# Designing an antibody Fv against a Cupriavidus protein

Our target is the carboxypeptidase regulatory-like domain-containing protein from Cupriavidus: MQSMLAIAARFNVRLTMVDARRGKPLGGATVVVASQEGRPMLHMTASGPLFYMRLKPGTYRLAVGYQGRDQMRDVVVAREPLELTFRLPVNTLEDDWLLCATPCPRR

Our starting Fv, with its heavy chain (HC) and light chain (LC) each numbered sequentially: VH: QVQLQESGPGLVEPSGTLSLTCAVSGGSISSGALWTWVRQTPGTGLEWIGEINSSGSTKYNPSLKSRVTISVDKSKNQFSLKLSSVIAADTAAYYCARTEKKSNTIKYWGQGTLVTVSS VL: DIQMTQSPSSLSASVGDRVSITCRASQNIFFFVNWYQQKPGKAPKLLINANNKRASGVPSRVSGSGSGTDFTLTISSLQSEDFATYYCQQYLSAPFTFGQGTKVEIK

Predicted structure:
């Protein structure tokens, strides 16, 4: 079974998505890549906090979308691996669930 | 520089077929561009119809897909639009255009040709 | 299909005015929006690609901003050649839909 380190070595762009407040790992973020000229190249949802991809050397625009908010970065992919962390604002369910008319569902 | 010119009948009977040709000059239709049709009506504004690449691969607006065919003729440096079973709502100015694949921008436009659907 | 809703449908302004035109997408399109200008009897002309990249020959007074679902075209000091109709277009996914247009008229 390949370790995360062995998987990471196969990809030269490595994204990590975390909660902006406490740095907790987040899944479900949407990852978008565009070429330097703005052409869409990739549009996928990351199931977990890690998203790894291989891109040819060049300049790209990355976006990560979560709960209706986007963060964008222009990045240069070169020979060395690129590691990026996205700190995503999270709507806490604690504020919302105090408004439930019945006990909120567990799950 | 690339220039595009629409040609074809300006009047089409209901249920007939709208047929337009776009002549490309100042560049090759075999380039990596996307050859595009857009129409414009007073009621709905600009509407993307579809595109074709030099290999013949197409994308169509789903609202028109059952009635639309876009094709390319490399020997004449032209591409074309056919829209079958036309109705009054198909009355529009029709533009041929070149979409730059690197940026997905419609950069070069023809001057447009009005096509009227009436009996 | 992704719907693009522009506002206002028309506006009146004087030379030197700052004008803003908004475009709202029915779903997240990140930054995949183009802006076009059209004068009567002419084909549309590309102004802005990928939300904020000016096309060649477009003056710096014309700019695009926004992300996600809300986008704005701003002309910071309106000139006589800027009286026209403006269209946004999303290009995240086909069909590449346009807004209904905003006509900028002389007051």
């Amino acid at each position: 079974m390949q370790s995360m380190l062995a998987i990471a070595a196969r990809f030269n762009v490595r994204l990590t998505m975390v909660d902006a407040r406490r740095g907790k790992p987040l899944g479900g973020a949407t990852v978008v890549v565009a070429s330097q000229e703005g052409r869409p190249m990739l549009h996928m949802t990351a199931s977990g906090p890690l998203f790894y991809m291989r891109l040819k050397p060049g300049t790209y625009r990355l976006a990560v979308g979560y709960q209706g908010r986007d963060q964008m970065r222009d990045v240069v992919v070169a020979r060395e691996p690129l590691e990026l962390t996205f700190r995503l604002p999270v709507n806490t369910l604690e504020d919302d669930w105090l408004l439930c008319a019945t006990p909120c569902p567990r799950r | 520089q690339v220039q595009l010119q629409e040609s074809g009948p300006g009047l089409v009977e209901p249920s007939g077929t709208l047929s337009l040709t776009c002549a490309v000059s100042g560049g090759s239709i075999s380039s990596g561009a996307l050859w595009t049709w857009v129409r414009q009506t007073p009621g709905t504004g600009l509407e993307w119809i579809g595109e074709i690449n030099s290999s013949g691969s197409t994308k169509y607006n789903p609202s028109l897909k059952s009635r639309v065919t876009i094709s390319v003729d490399k020997s004449k440096n032209q591409f074309s639009l056919k829209l079958s079973s036309v109705i009054a709502a198909d009355t529009a100015a029709y533009y041929c255009a070149r979409t730059e694949k690197k940026s997905n921008t419609i950069k070069y436009w023809g001057q447009g040709t009005l096509v009227t659907v009436s009996s | 299909d992704i719907q693009m809703t522009q506002s206002p449908s028309s506006l009146s302004a004087s030379v030197g005015d700052r004008v803003s035109i908004t475009c709202r997408a029915s779903q997240n399109i990140f930054f995949f929006v183009n802006w076009y200008q059209q004068k009567p009897g002419k084909a549309p002309k590309l102004l802005i690609n990928a939300n904020n990249k000016r096309a060649s020959g477009v003056p710096s007074r014309v700019s695009g901003s926004g992300s996600g679902t809300d986008f704005t075209l701003t002309i910071s000091s309106l000139q006589s050649e800027d009286f026209a109709t403006y269209y946004c277009q999303q290009y995240l996914s086909a069909p590449f839909t346009f807004g209904q247009g905003t006509k900028v008229e002389i007051k």

Whenever we speak of a structure or an effect on binding, we mean a computed prediction, not a measurement.

## The light-chain loops

We begin with LC Tyr91→Trp and LC Leu92→Phe, both in CDR-L3. The tyrosine lies against target Gly38 and Pro40 and hydrogen-bonds to the Gly38 backbone, while the leucine rests on target His43. Predicted affinity falls sharply, so the starting design remains our template, the best design so far and the one we build on. The variant has no reliable bound pose. The larger rings may crowd the site, but we cannot blame either one alone.

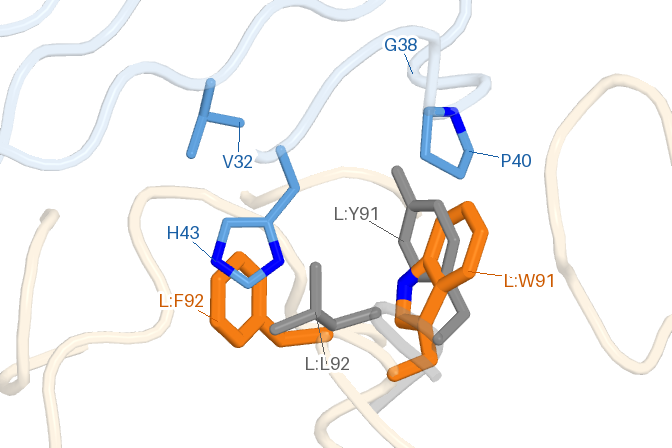
LC Tyr91→Trp and LC Leu92→Phe, with old side chains in gray, new ones in orange, and target Val32, Gly38, Pro40 and His43 in blue. Only one of the repeated predictions is pictured each time, with dashes for its possible hydrogen bonds; only those that persist from model to model count as bonds in the text.

In CDR-L2, LC Lys53→Ser replaces a lysine that only grazes target Gln36. This variant is predicted to bind worse. Serine makes no lasting contact with the target, though losing so faint a touch hardly explains the result.

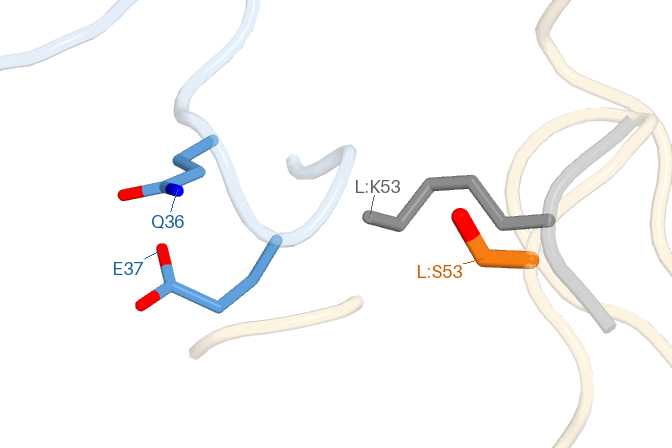
LC Lys53→Ser, near target Gln36 and Glu37.

Now take LC Phe30→Tyr with LC Leu92→Asp. The phenylalanine, in CDR-L1, covers target strand residues Thr30, Val32, His43 and Asp70, sharing His43 with the leucine. Predicted affinity is about level, and we keep the template. Tyrosine holds all of the ring's contacts except Thr30, while aspartate just brushes His43. Elsewhere, LC Asn49 gains a hydrogen bond to the target Glu37 backbone and LC Asn52 to target Arg61, but LC Tyr91 loses its packing against target Gly38. Gains and losses may cancel.

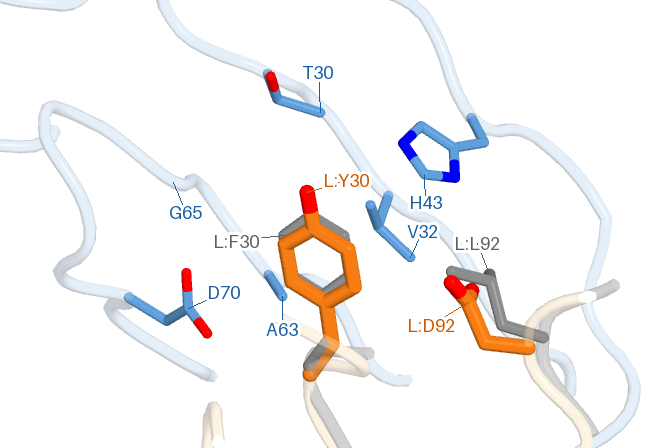
LC Phe30→Tyr and LC Leu92→Asp, with target Thr30, Val32, His43 and Asp70.

LC Phe30→Met changes that same ring on the strands, and comes with LC Asn52→Ser, at a CDR-L2 residue that scarcely reaches target Arg61. The result is a far poorer predicted binder, with no dependable pose. A flexible methionine may be a poor stand-in for a flat ring, but this pair cannot separate the two substitutions.

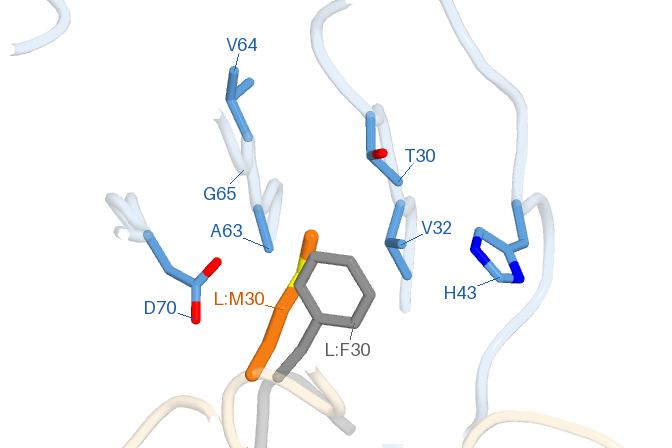
LC Phe30→Met, among target Thr30, Val32, His43 and Asp70.

What about LC Phe30→Leu with LC Asn52→Glu, again replacing the ring on the strands and the asparagine near target Arg61? This variant is predicted to bind much worse, and it cannot be placed on the target with confidence. Glutamate could in principle pair with the arginine, but we have no contacts to tell us whether it does.

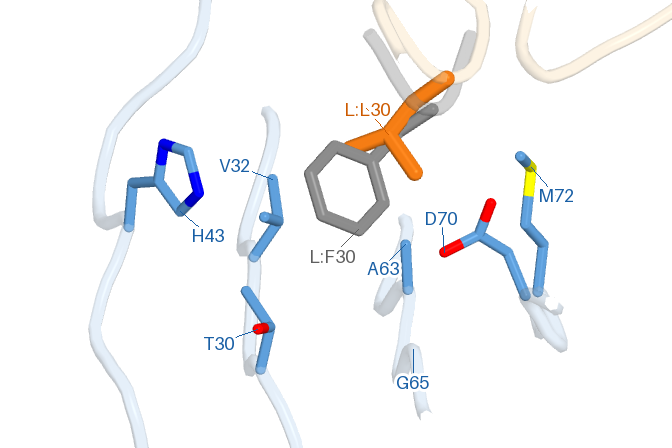
LC Phe30→Leu, facing target Thr30, Val32, His43 and Asp70.

## The target loop from Gln36 to Pro40

Next come LC Asn49→Gln and LC Tyr91→Thr. The asparagine, a framework residue, lightly touches target Glu37, and the tyrosine sits on target Gly38 and Pro40. Together the substitutions are predicted to be very harmful. Glutamine forms a hydrogen bond to the Glu37 backbone, but threonine loses Gly38 and only skims Pro40. The new bond probably cannot make up for the missing tyrosine.

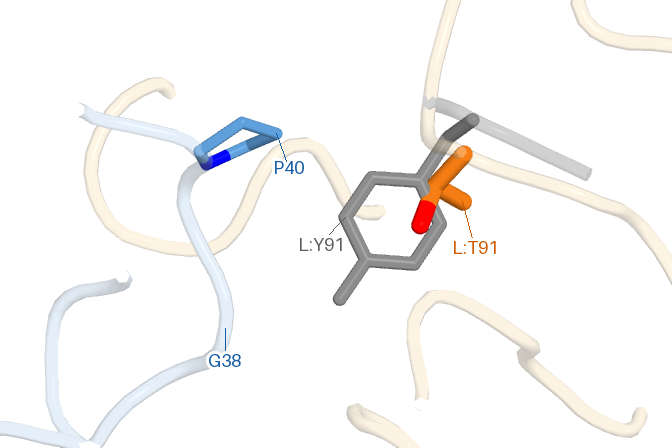
LC Tyr91→Thr, beside target Gly38 and Pro40.

Over in CDR-H3, HC Lys102→Arg alters a residue that leans on target Glu37 and makes a backbone hydrogen bond to target Ser35. The swap is predicted to be harmless but no real help, so it is not carried forward. Arginine stays against Glu37, the Ser35 bond goes, and LC Asn49 picks up a bond to the Glu37 backbone. Either long, positive side chain seems to serve.

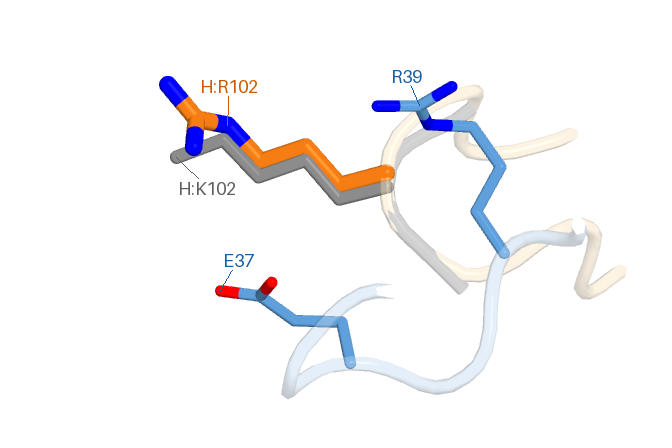
HC Lys102→Arg, with target Glu37 and Arg39.

LC Tyr91→Asn, on its own, replaces the ring that covers target Gly38 and Pro40 and bonds to the Gly38 backbone. Predicted affinity falls. Asparagine keeps only a faint touch on Pro40, and LC Phe30 comes away from target His43. New hydrogen bonds link the backbones of HC Lys101 and HC Lys102 to target Arg39, and LC Asn49 to target Glu37, but they apparently do not repay the loss.

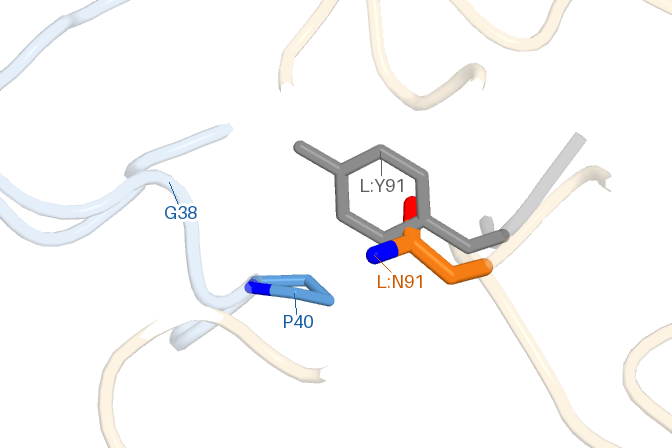
LC Tyr91→Asn, next to target Gly38 and Pro40.

With HC Asn104→Trp, we change a CDR-H3 residue that hardly reaches target Arg39 and Pro40. This variant is predicted to bind better, and it becomes the template. Tryptophan settles against both residues, although LC Phe30 loses its packing with target His43. A broad aromatic face suits a proline ring and a long arginine side chain, which likely accounts for the gain.

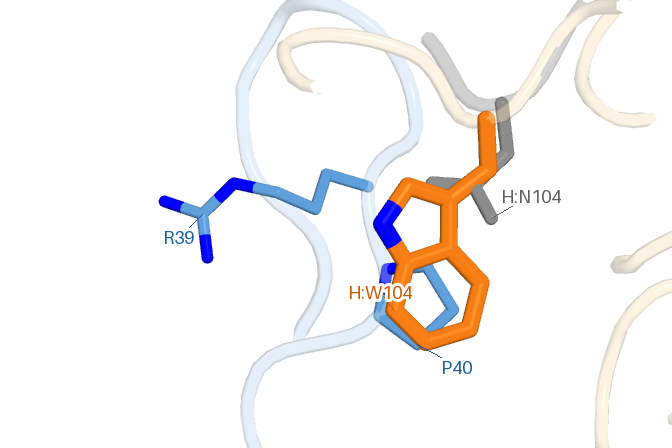
HC Asn104→Trp, with target Arg39 and Pro40.

## CDR-L2 and target Arg61

LC Asn52→Leu puts a hydrophobic side chain where asparagine grazes target Arg61. We get a poorer predicted binder than the new template. Leucine still only grazes the arginine, and a close approach between the positive charges of LC Lys53 and target Arg61 actually disappears. The contacts, then, do not explain the result, though leucine may be ill suited to such charged surroundings.

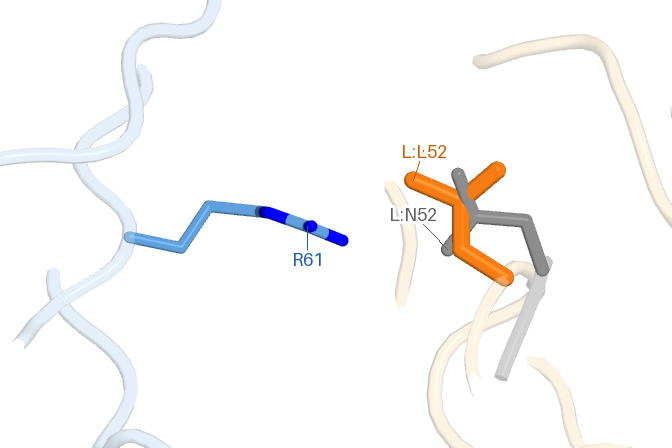
LC Asn52→Leu, near target Arg61.

LC Asn52→Asp puts a negative charge at that same glancing contact with target Arg61. Predicted affinity rises, and the aspartate joins HC Trp104 in the template. It forms a salt bridge with Arg61, while LC Asn49 gains a hydrogen bond to the target Glu37 backbone. Since the side chain's shape hardly changes, charge is the likely cause. Remember that glutamate here came with LC Phe30→Leu, which may have masked any benefit.

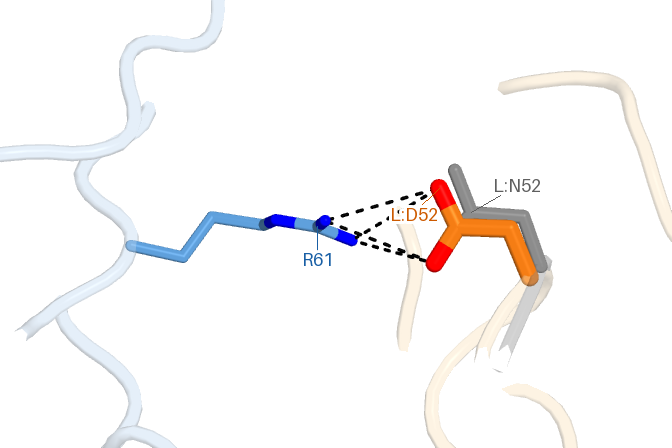
LC Asn52→Asp, near target Arg61.

## Across the target's loop and strands

HC Trp104→Asp replaces the ring lying on target Arg39 and Pro40 with an acid. The substitution is predicted to be harmful. Aspartate makes only slight contact with either residue, and LC Ala50 loses its backbone hydrogen bond to target Arg61. Notice that a nearby arginine does not guarantee a salt bridge: this position seems to reward covered surface more than charge.

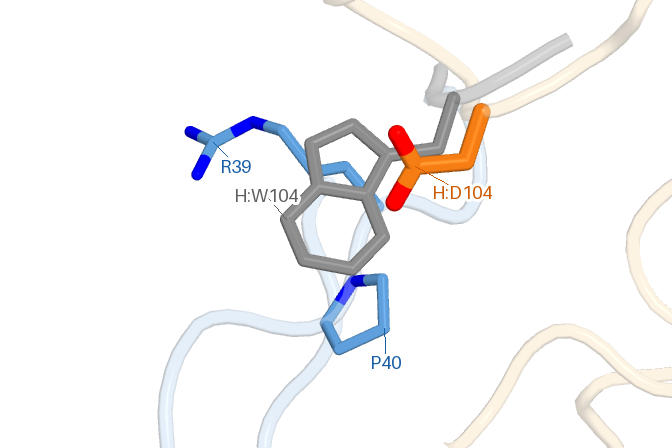
HC Trp104→Asp, beside target Arg39 and Pro40.

Consider HC Ser103→Gly with LC Phe30→Leu. The serine rests against target Glu37, and in this template the phenylalanine contacts target Thr30, Val32 and Asp70. Predicted affinity falls steeply, and no trustworthy pose emerges. Glycine may loosen CDR-H3, but losing the LC Phe30 ring is also a suspect, since it has accompanied large drops before.

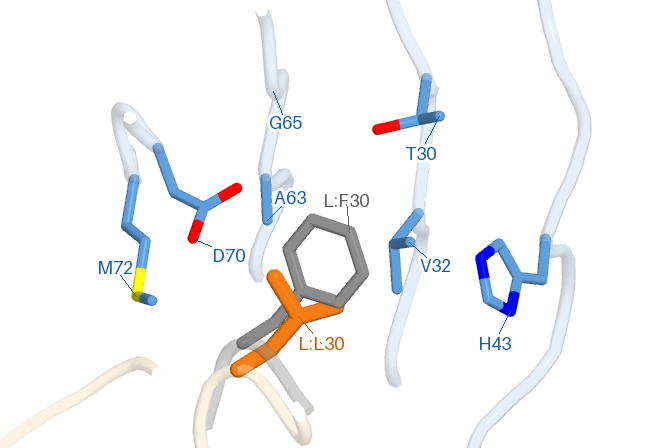
LC Phe30→Leu, with target Thr30, Val32, His43 and Asp70.

LC Leu92→Thr shortens the side chain resting on target His43. Predicted binding is essentially unchanged, and the template keeps its leucine. Threonine has no persistent contact with the target, so the leucine's contact probably contributes little.

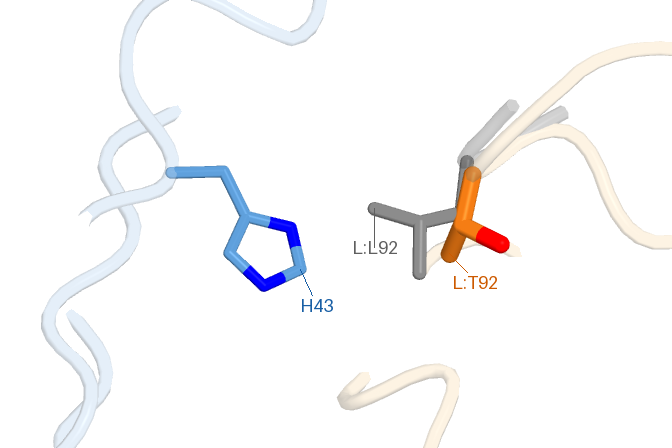
LC Leu92→Thr, next to target His43.

Now two aromatics change, in HC Trp104→Phe and LC Phe32→Trp. The original tryptophan covers target Arg39 and Pro40, and the original phenylalanine, in CDR-L1, spans target Val32, Ala34 and Pro40. This variant is predicted to bind far worse. Yet both new rings keep those contacts, LC Trp32 adds a hydrogen bond to the target Gly38 backbone, and LC Phe30 reaches target Gly65. The contacts offer no explanation, and either substitution could be responsible.

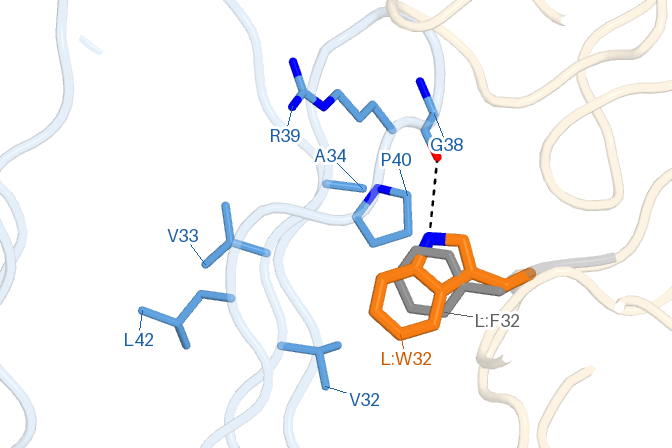
LC Phe32→Trp, among target Val32, Ala34, Gly38 and Pro40.

Here is LC Phe30→Tyr paired with LC Ala50→Leu. The phenylalanine lies on target Thr30, Val32 and Asp70, while the alanine, in CDR-L2, meets target Arg61 through a backbone hydrogen bond. The pair is predicted to be helpful, and both enter the template. Tyrosine contacts target Val32, His43 and Asp70, and leucine keeps the backbone bond while nestling against target Gly38 and Arg61. LC Phe31 also gains target Leu62, LC Ser67 gains target Met72, and HC Lys102 bonds backbone to backbone with target Arg39. Leucine may fill a gap between loop and strand, but neither substitution is tested alone, so the credit goes to the pair.

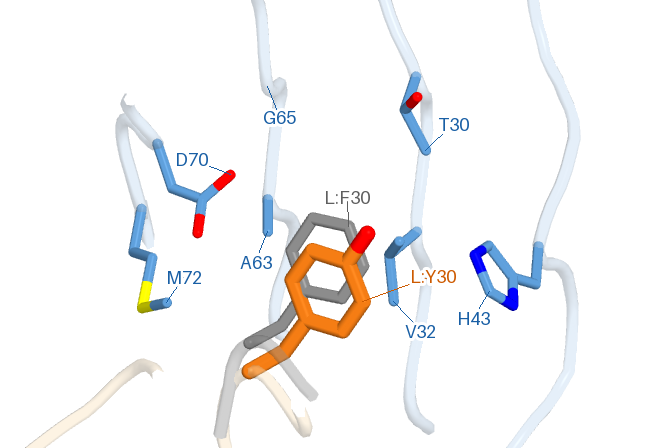
LC Phe30→Tyr, facing target Thr30, Val32, His43 and Asp70.

LC Tyr30→Met, by itself, replaces the ring now lying on target Val32, His43 and Asp70. It gives a much poorer predicted binder. Methionine touches target Thr30 and Val32 but lets go of His43 and Asp70. This patch appears to need a broad, flat ring, which fits all the methionine and leucine variants we have seen here.

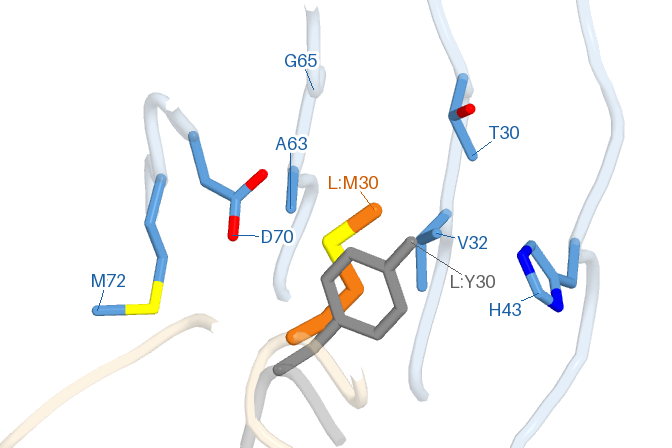
LC Tyr30→Met, with target Thr30, Val32, His43 and Asp70.

LC Tyr91→Phe removes the hydroxyl from the residue that covers target Gly38 and Pro40 and bonds to the Gly38 backbone. Predicted affinity falls a long way. Phenylalanine retains only Pro40, while LC Phe31 loses target Leu62 and LC Leu50 loses its packing against target Arg61. The hydroxyl's bond probably holds the target loop in register, and no replacement we have seen here is modelled making that bond.

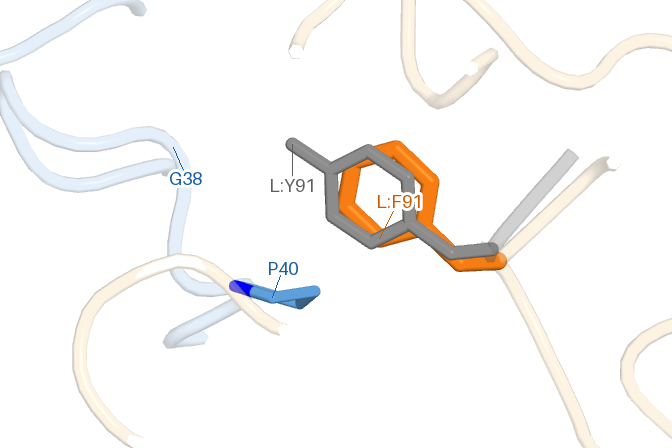
LC Tyr91→Phe, beside target Gly38 and Pro40.

## The interface as a whole

The best design carries HC Asn104→Trp, LC Phe30→Tyr, LC Ala50→Leu and LC Asn52→Asp. It is predicted to bind far better than the starting Fv, and its interface is modelled with confidence.

Its sequence: VH: QVQLQESGPGLVEPSGTLSLTCAVSGGSISSGALWTWVRQTPGTGLEWIGEINSSGSTKYNPSLKSRVTISVDKSKNQFSLKLSSVIAADTAAYYCARTEKKSWTIKYWGQGTLVTVSS VL: DIQMTQSPSSLSASVGDRVSITCRASQNIYFFVNWYQQKPGKAPKLLINLNDKRASGVPSRVSGSGSGTDFTLTISSLQSEDFATYYCQQYLSAPFTFGQGTKVEIK

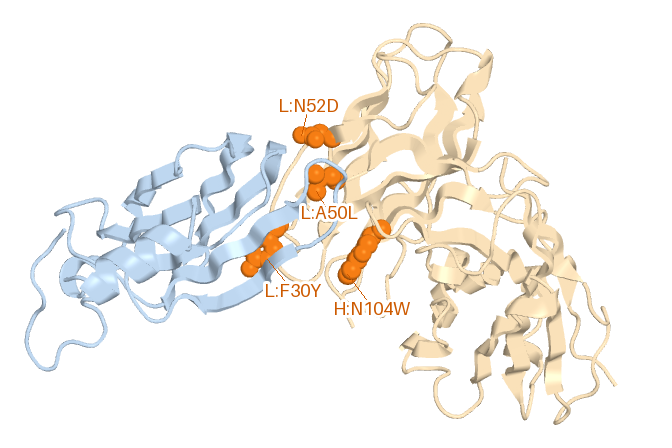
The whole final complex, with the target in pale blue, the binder in pale orange, and side chains that differ from the start as orange spheres.

So what does this target want? On its strands, the predictions favor the aromatic rings of CDR-L1: tyrosine or phenylalanine at LC 30, over target Val32 and Asp70, alongside LC Phe31 and LC Phe32, whose roles we infer mainly from their contacts. On its loop, they favor LC Tyr91, with its hydroxyl bonded to the target Gly38 backbone, and tryptophan at HC 104, over target Arg39 and Pro40. Around target Arg61, they favor aspartate at LC 52 and, at least together with LC Tyr30, leucine at LC 50. There seems to be room for a smaller polar residue at LC 92 and for arginine at HC 102.

The predictions argue against aliphatic side chains at LC 30, replacing LC Tyr91, small polar residues at HC 104, leucine at LC 52 and serine at LC 53. They also disfavor LC Trp32 combined with HC Phe104, a reminder that added contacts need not mean better predicted binding.